The target was a STAS/SEC14 domain-containing protein from Cyanobacteriota. Its site was a largely helical surface where hydrophobic side chains lay among glutamates and arginines, and the binder was a nanobody (VHH). All structures and changes in binding described here were predicted by computation, and none was measured.

Target sequence: MTPATDIRRRAIELIEQLSEERLTAVVQLLEFLSEPSKFAASNPIELALVEVIQRRLPPNEQKRLEELRKRGEWGELTDMEHEELIQYEDQLEQWRVERLEALMELARLRNMDVLTLNRQLVSESKLFHAV

Starting nanobody: QVQLVESGGGLVQAGGSLRLSCAASGFTSLELLSAWFRRAPGKEREFVAYILILGGSTEYTDSVKGRFTISRDHAKNTVSLQMNSLRPEDTAVYYCAKYALFFGRTYLYWGQGTRVTVSA

Here is the predicted structure of the unmutated complex.
């Protein structure tokens, strides 16, 4: 049993002994303490890496890209539209490479498993759709 | 070969203004952020300001907030530091720094520095 596991078990035991009034105050404190990484000054390198990882086309460009892909499947693109589609796809492929590199570096900086980090950042990106 | 070249330093009276520029060449890697640091005589380098390349967010050390502005010219691949209301304590060698992602690692590049002297 590690020292961290010992203190965690003791904390749980103490919490179970508290009155509801005191428990409310402790929960508020724990919520405050469990978020210090979200309120601490973030490392600007890590902020930049997250921006790379979560980069998306603007909604209007994403819609245009989807239209081009769909019409391309049916052979309906003009030569200029085909070139436009190729430029979008080249940009996205470059972004996939950059995303992987940024994810690897961020995982290293945070001492995290890359797959776990990726899942967390995908989940965070989806939170802006809570409405 | 990556090179960062600062310019715009010089002698100015207190209350005056200077604009520093940092020109980058030889970069083939993804730039993450650009920053300015300074070193006063006998002191360690200290952070002045940064700008995130993709999102454009900026931050400043407290002693320069409201007086200094960092900005980026995308077309010329330059980063500037506009310094207004200069004080004698702003006297230092100012260094341009860039952090870039290369083969999955962050690398730090420094310029040679440009001297700023603010006379009373």
């Amino acid at each position: 049993m590690t020292p961290a596991t010992d203190i965690r078990r003791r904390a749980i035991e103490l919490i179970e002994q508290l009155s509801e009034e005191r428990l409310t105050a402790v929960v508020q404190l724990l919520e405050f303490l469990s978020e210090p990484s979200k309120f601490a000054a973030s490392n600007p390198i890590e902020l930049a890496l997250v921006e790379v990882i979560q980069r998306r086309l603007p909604p209007n460009e994403q819609k245009r890209l989807e239209e081009l892909r769909k019409r391309g499947e049916w052979g309906e693109l003009t030569d200029m539209e085909h070139e436009e589609l190729i430029q979008y796809e080249d940009q996205l492929e470059q972004w996939r490479v950059e995303r992987l590199e940024a994810l690897m570096e961020l995982a290293r900086l945070r001492n995290m498993d890359v797959l776990t980090l990726n899942r967390q950042l995908v989940s965070e990106s989806k939170l802006f759709h809570a409405v | 070969q990556v090179q960062l070249v600062e310019s715009g330093g010089g002698l100015v009276q207190a209350g005056g203004s200077l604009r520093l520029s940092c020109a980058a060449s030889g970069f083939t890697s993804l730039e993450l952020l650009s920053a300015w640091f300074r070193r006063a005589p006998g002191k360690e380098r200290e952070f002045v300001a940064y700008i995130l390349i993709l999102g454009g967010s900026t931050e400043y050390t407290d002693s320069v907030k409201g007086r200094f502005t960092i900005s980026r010219d995308h077309a010329k691949n330059t980063v500037s530091l506009q310094m207004n209301s200069l004080r004698p304590e702003d006297t230092a060698v100012y260094y341009c720094a860039k952090y870039a992602l290369f083969f999955g690692r962050t690398y730090l590049y420094w310029g040679q520095g440009t001297r700023v002297t603010v006379s009373a």

Residues are numbered sequentially along each chain, without an antibody numbering scheme. In the starting model, the nanobody's CDR1 and CDR2 loops lay mainly along the target stretch from P44 to R55, while CDR3 reached from that stretch to target E101, A102, E105 and R108. Every mutation was in the nanobody, and each variant was built on and compared with the baseline, the best design up to that point.

## Variant 1: L54→A

The mutation L54→A shortened a CDR2 leucine that rested against target E51, V52 and R55. Computed binding went down, and the starting design remained the baseline. The variant could not be placed reliably on the target, but alanine's single methyl group probably left bare some of the surface that leucine had covered.

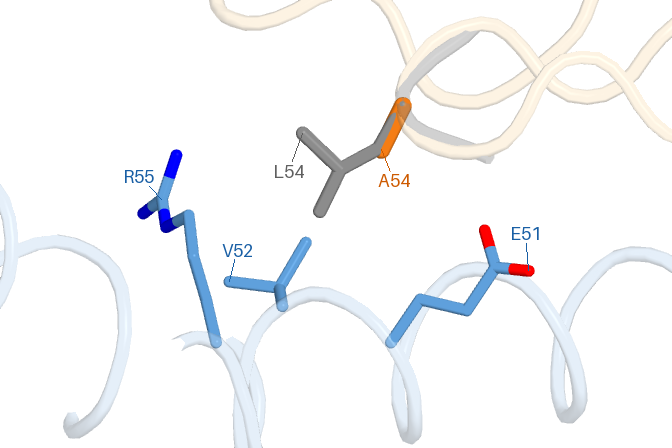
L54→A beside target E51, V52 and R55, laid onto the baseline pose, with the old side chain gray, the new one orange and target residues blue. Here and below, any dashes link polar atoms that lie close in one sampled model; a bond that most other predictions lack is treated as absent in the text.

## Variant 2: L32→F + L33→V

In CDR1, L32→F + L33→V altered one leucine lying on target A48 and L49 and another lying on target P44 and I45. The predicted effect was negative. No dependable pose emerged, so the cause could have been the bulkier phenylalanine, the shorter valine or both.

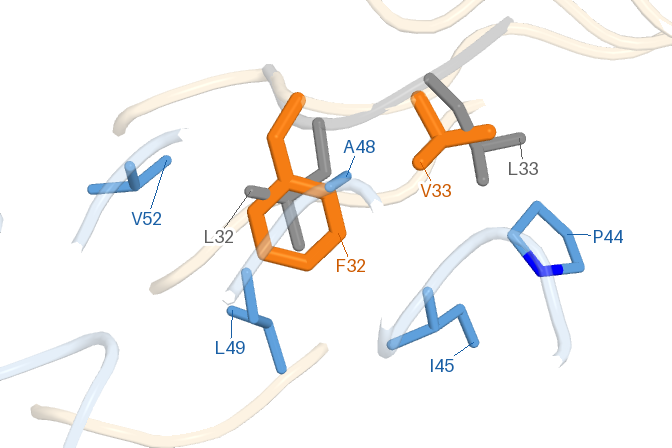
L32→F + L33→V with target P44, I45, A48, L49 and V52.

## Variant 3: L33→A + L54→P

L33→A + L54→P replaced the leucine on target P44 and I45 together with the one on target E51, V52 and R55. The variant was expected to be a far weaker binder, and its position on the target was uncertain. Both mutations removed hydrophobic surface, and proline may also have distorted CDR2 by restricting its backbone.

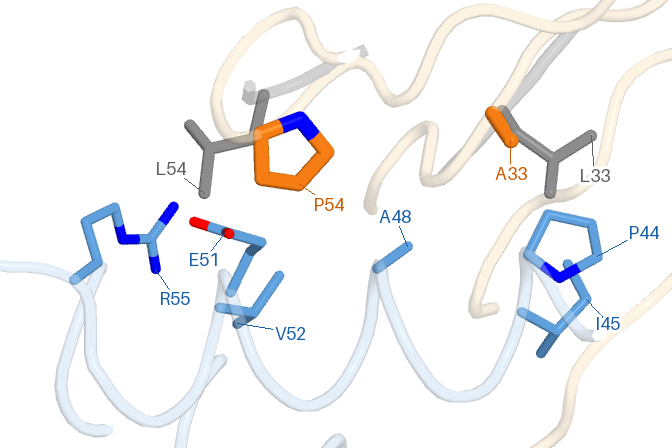
L33→A + L54→P with target P44, I45, E51, V52 and R55.

## Variant 4: L30→W + L32→Y

L30→W + L32→Y put aromatic rings in place of leucines that touched target V52 and E98, and target A48 and L49, respectively. The result was far inferior by the score. There was no trustworthy pose to inspect, though large, rigid rings may have fitted poorly where leucines had lain close against the helices.

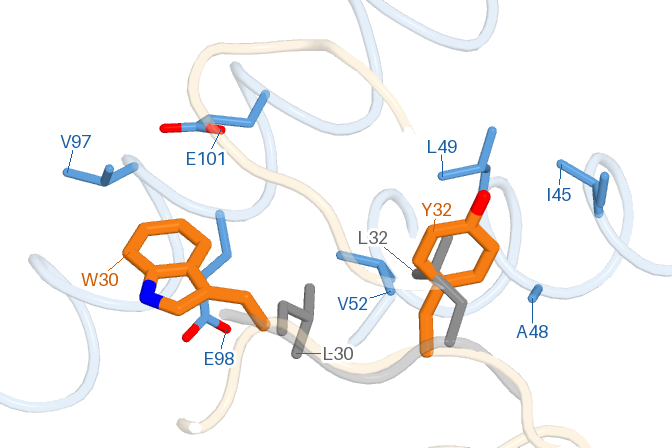
L30→W + L32→Y with target A48, L49, V52 and E98.

## Variant 5: G55→S

G55→S added a small polar side chain to a CDR2 glycine that had a backbone hydrogen bond with target E51. Computed binding went up, and this variant became the baseline. The serine formed a side-chain hydrogen bond to target E51. A hydroxyl is a good donor for a carboxylate, so this bond was a likely source of the gain.

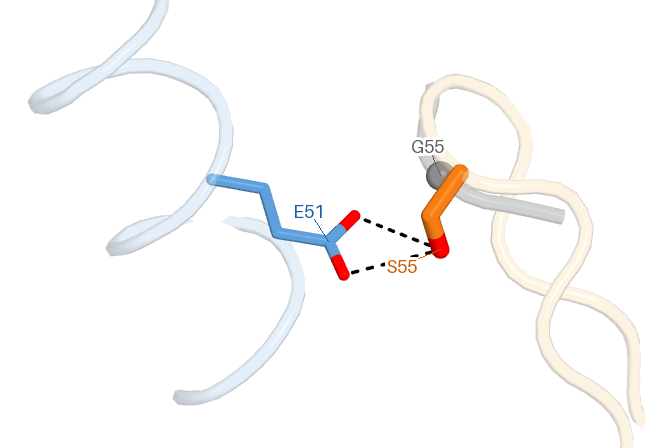
G55→S beside target E51.

## Variant 6: L101→N

In CDR3, L101→N changed a leucine nestled among target L49, E101, A102 and E105. The mutation was expected to hurt. Asparagine kept only the contact with target E101. Although close to leucine in size, it is polar, and it probably suited neither the target's leucine and alanine nor the hydrocarbon stems of the glutamates.

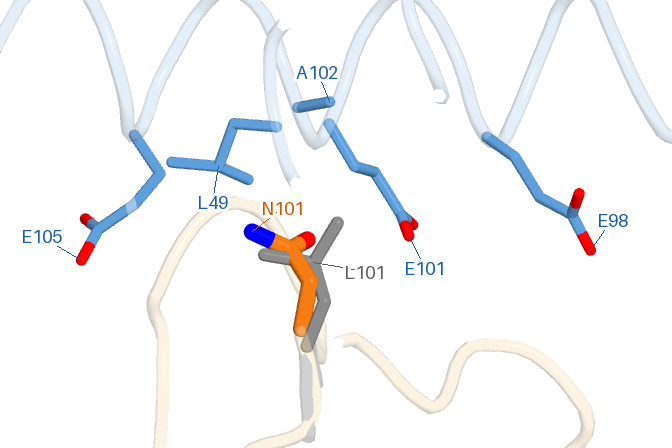
L101→N among target L49, E101, A102 and E105.

## Variant 7: L32→E + L33→Y

L32→E + L33→Y replaced the leucine on target A48 and L49 with an acid, and the one on target P44 and I45 with an aromatic residue. Computed binding fell sharply. The new side chains touched the same partners, so the contacts alone did not explain the loss. Burying a charge against nonpolar residues may have been costly, as may the tyrosine's bulk.

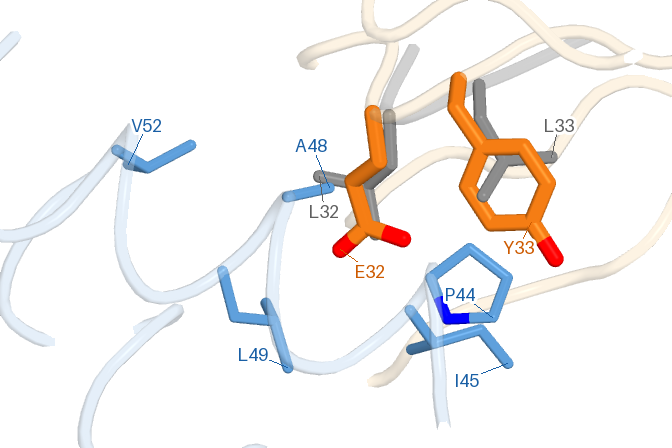
L32→E + L33→Y with target P44, I45, A48 and L49.

## Variant 8: G104→A + R105→Y

G104→A + R105→Y changed neighbouring CDR3 residues. The glycine had only grazed target E101 and E105, while the arginine lay against target R108, bringing positive charges together. The predicted effect was positive, and both mutations joined S55 in the baseline.

The alanine settled against target E101 and M104 and made a backbone hydrogen bond with target R108. The tyrosine stayed in contact with that arginine without repelling it. Either added packing or relief of repulsion could have helped, and this variant alone could not separate them.

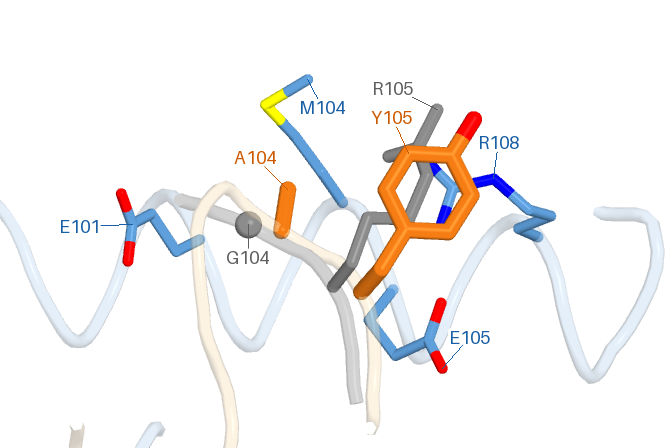
G104→A + R105→Y with target E101, M104, E105 and R108, the old binder laid onto the new pose.

## Variant 9: L52→V + L101→F

L52→V + L101→F shortened a CDR2 leucine then touching target P44 and enlarged the leucine among target L49, E101, A102 and E105. The variant was far inferior by the score.

The valine met target A48 and the phenylalanine kept the leucine's partners, but the nanobody moved. Binder Y99 gained a hydrogen bond to target E105, and binder T106 gained packing there. Meanwhile, binder L33 lost target I45, and binder A104 lost target E101 and M104. The ring may have levered these contacts apart, although the valine could also have contributed.

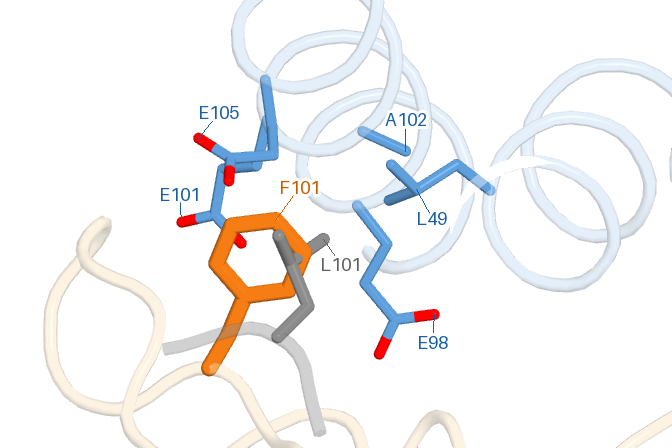
L101→F among target L49, E101, A102 and E105.

## Variant 10: L30→Y + L54→F

L30→Y + L54→F replaced leucines that both rested on target V52, the first also touching target E98 and the second target E51. The predicted effect was strongly negative. In an altered pose, the tyrosine touched only target E98 and the phenylalanine only target R55, while binder S55 lost its backbone hydrogen bond to target E51. Uncovering the target's valine probably accounted for part of the loss.

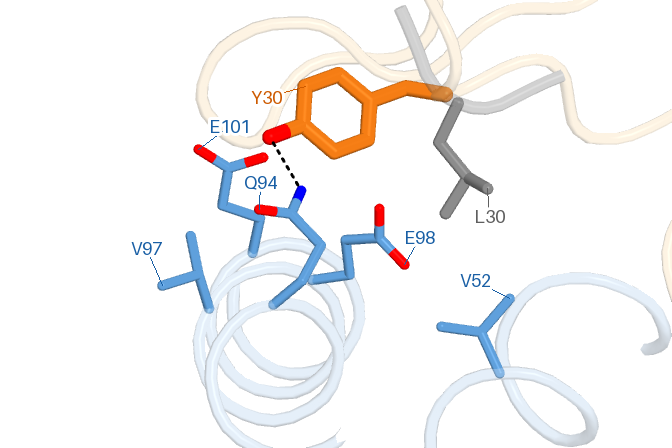
L30→Y with target V52, Q94, V97, E98 and E101.

## Variant 11: L101→H

L101→H introduced an imidazole ring where leucine contacted target L49, E101, A102 and E105. The variant was expected to be a much weaker binder. Its placement was too uncertain to show new contacts, but histidine is both polar and flat, and either property could have clashed with a spot that accommodated leucine.

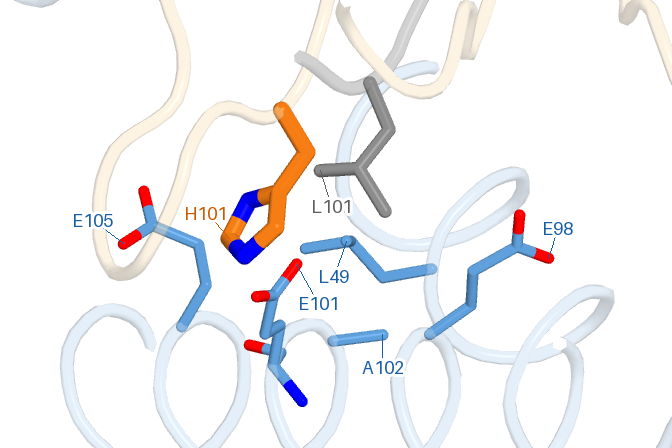
L101→H with target L49, E101, A102 and E105.

## Variant 12: L54→H

L54→H made the same substitution at the CDR2 leucine lying on target E51 and V52. Computed binding dropped steeply. The nanobody changed position, and the histidine retained only target V52. Together with the earlier alanine result, this suggested that the position needed a nonpolar side chain of about leucine's size.

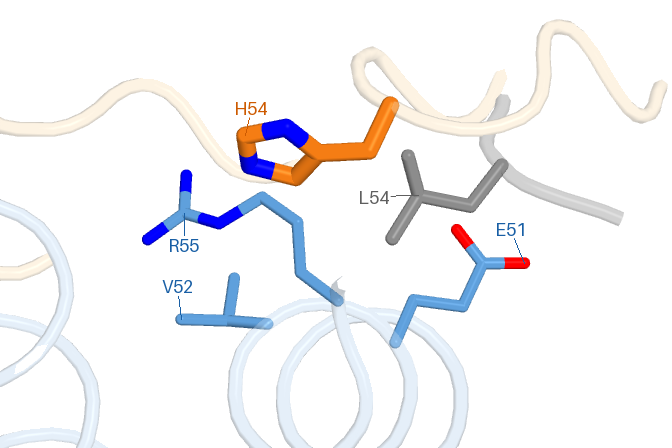
L54→H beside target E51, V52 and R55.

## Variant 13: Y105→D

Y105→D put a negative charge in place of the tyrosine resting on target R108. The mutation was expected to hurt. The aspartate formed no salt bridge with that arginine and instead lay near the negatively charged target E105. Repulsion and lost packing were both plausible causes, a reminder that a new charge feels every charged neighbour.

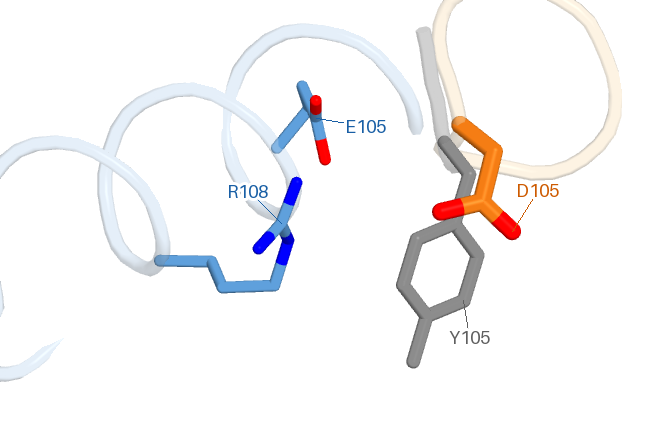
Y105→D with target E105 and R108.

## Variant 14: Y105→R

Y105→R returned the tyrosine on target R108 to the original arginine, leaving binder A104 in place. Computed binding was about unchanged, and the baseline kept tyrosine. The arginine again lay against target R108 despite their like charges. This reversal separated the mutations of variant 8 and implied that G104→A had supplied most of that gain.

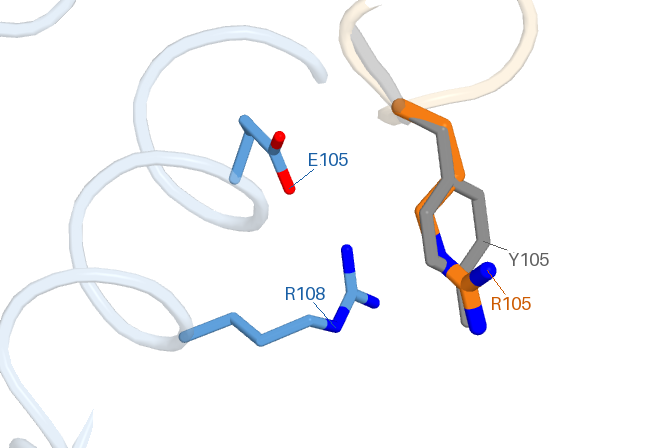
Y105→R with target E105 and R108.

## Variant 15: Y99→V

Y99→V exchanged a CDR3 tyrosine touching target I45 for a smaller, branched residue. The predicted effect was roughly neutral, and the mutation was not kept. Valine still reached target I45 as the pose adjusted, and binder T106 gained packing against target E105. Hydrophobic contact at this position apparently did not require a ring.

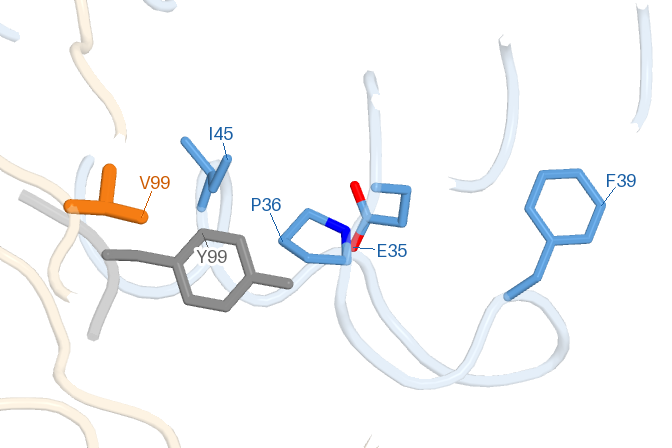
Y99→V with target E35, P36, F39 and I45.

## Variant 16: L101→I

L101→I replaced the leucine among target L49, E101, A102 and E105 with its isomer. The variant was inferior by the score. The nanobody shifted, and isoleucine lost target E105 while keeping the other partners. Because isoleucine is similarly hydrophobic but branches closer to the backbone, shape seemed to matter here as well as polarity.

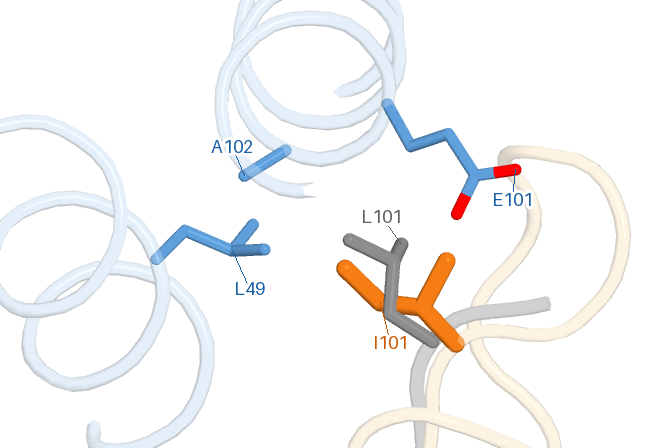
L101→I with target L49, E101 and A102, the old binder laid onto the new pose.

## Variant 17: L33→W

L33→W placed the largest side chain where leucine met target P44 and I45. Computed binding went down by a wide margin, and no reliable arrangement of the complex was found. The indole may have been too large. Variants carrying smaller residues here had also fared poorly, which was consistent with a close fit for leucine, although each included another mutation.

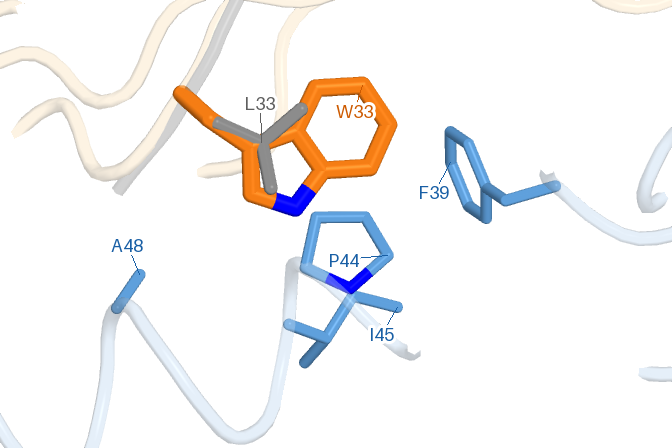
L33→W with target F39, P44, I45 and A48, laid onto the baseline pose.

## Variant 18: F103→L + L108→D

F103→L + L108→D changed a CDR3 phenylalanine that only brushed target E101 and a leucine with no persistent target contact. The variant was superior by the score and became the baseline. The new leucine still only skimmed target E101, and the aspartate found no lasting partner. The contacts did not explain the gain, and neither mutation could be credited alone.

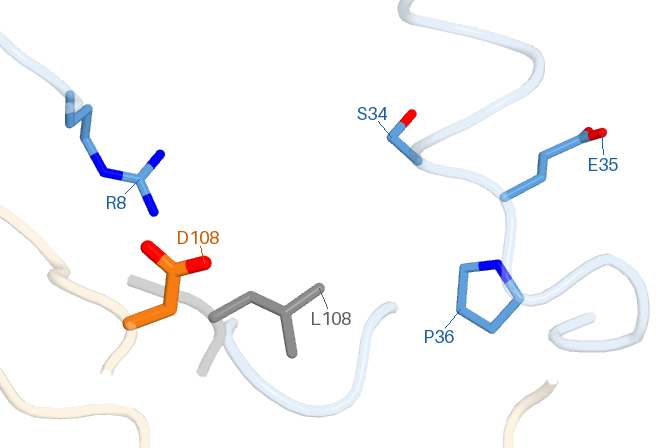
L108→D with target R8, S34, E35 and P36.

## The final design

The best design carried G55→S + F103→L + G104→A + R105→Y + L108→D. It was expected to be a far stronger binder than the starting nanobody, although confidence in its modelled interface was only moderate.

Final nanobody: QVQLVESGGGLVQAGGSLRLSCAASGFTSLELLSAWFRRAPGKEREFVAYILILSGSTEYTDSVKGRFTISRDHAKNTVSLQMNSLRPEDTAVYYCAKYALFLAYTYDYWGQGTRVTVSA

Alongside the loop contacts, framework residue F47 and CDR2 residue Y50 of the binder lay against target F39, and binder D62 formed a salt bridge with target K38. No variant tested these binder positions.

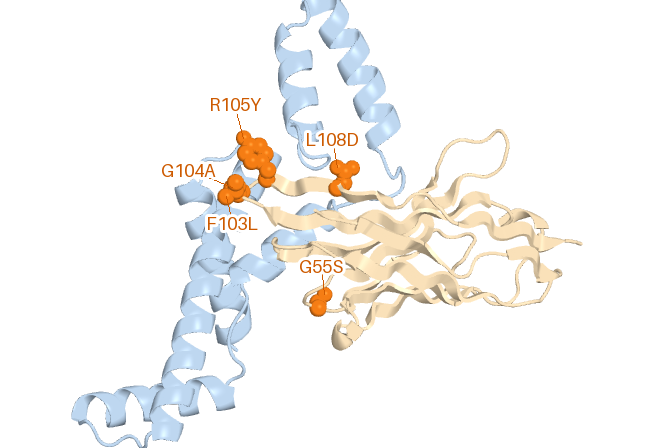
The whole final complex, with the target pale blue, the binder pale orange and side chains that differ from the start as orange spheres.

## What the target wanted from a binder

The predictions favored an interface built on leucines. The evidence was clearest for binder L101, set among target L49, E101, A102 and E105, where even isoleucine fell short. Single mutations also supported binder L54, on target E51, V52 and R55, and binder L33, on target P44 and I45. Binder L30 and L32 appeared worth keeping too, though they were changed only in paired mutations.

Around this core, the predictions favored small side chains that added contacts: serine at binder position 55 to hydrogen-bond with target E51, and alanine at 104 to meet target E101 and M104. Binder position 105 accepted tyrosine or arginine, both long enough to lie against target R108, and position 99 accepted tyrosine or valine on target I45. Binder L103 and D108 were favored as a pair, for no evident structural reason.

The predictions argued against shortening the core leucines or replacing them with aromatic, polar or charged residues, and against placing an aspartate at binder position 105, close to target E105.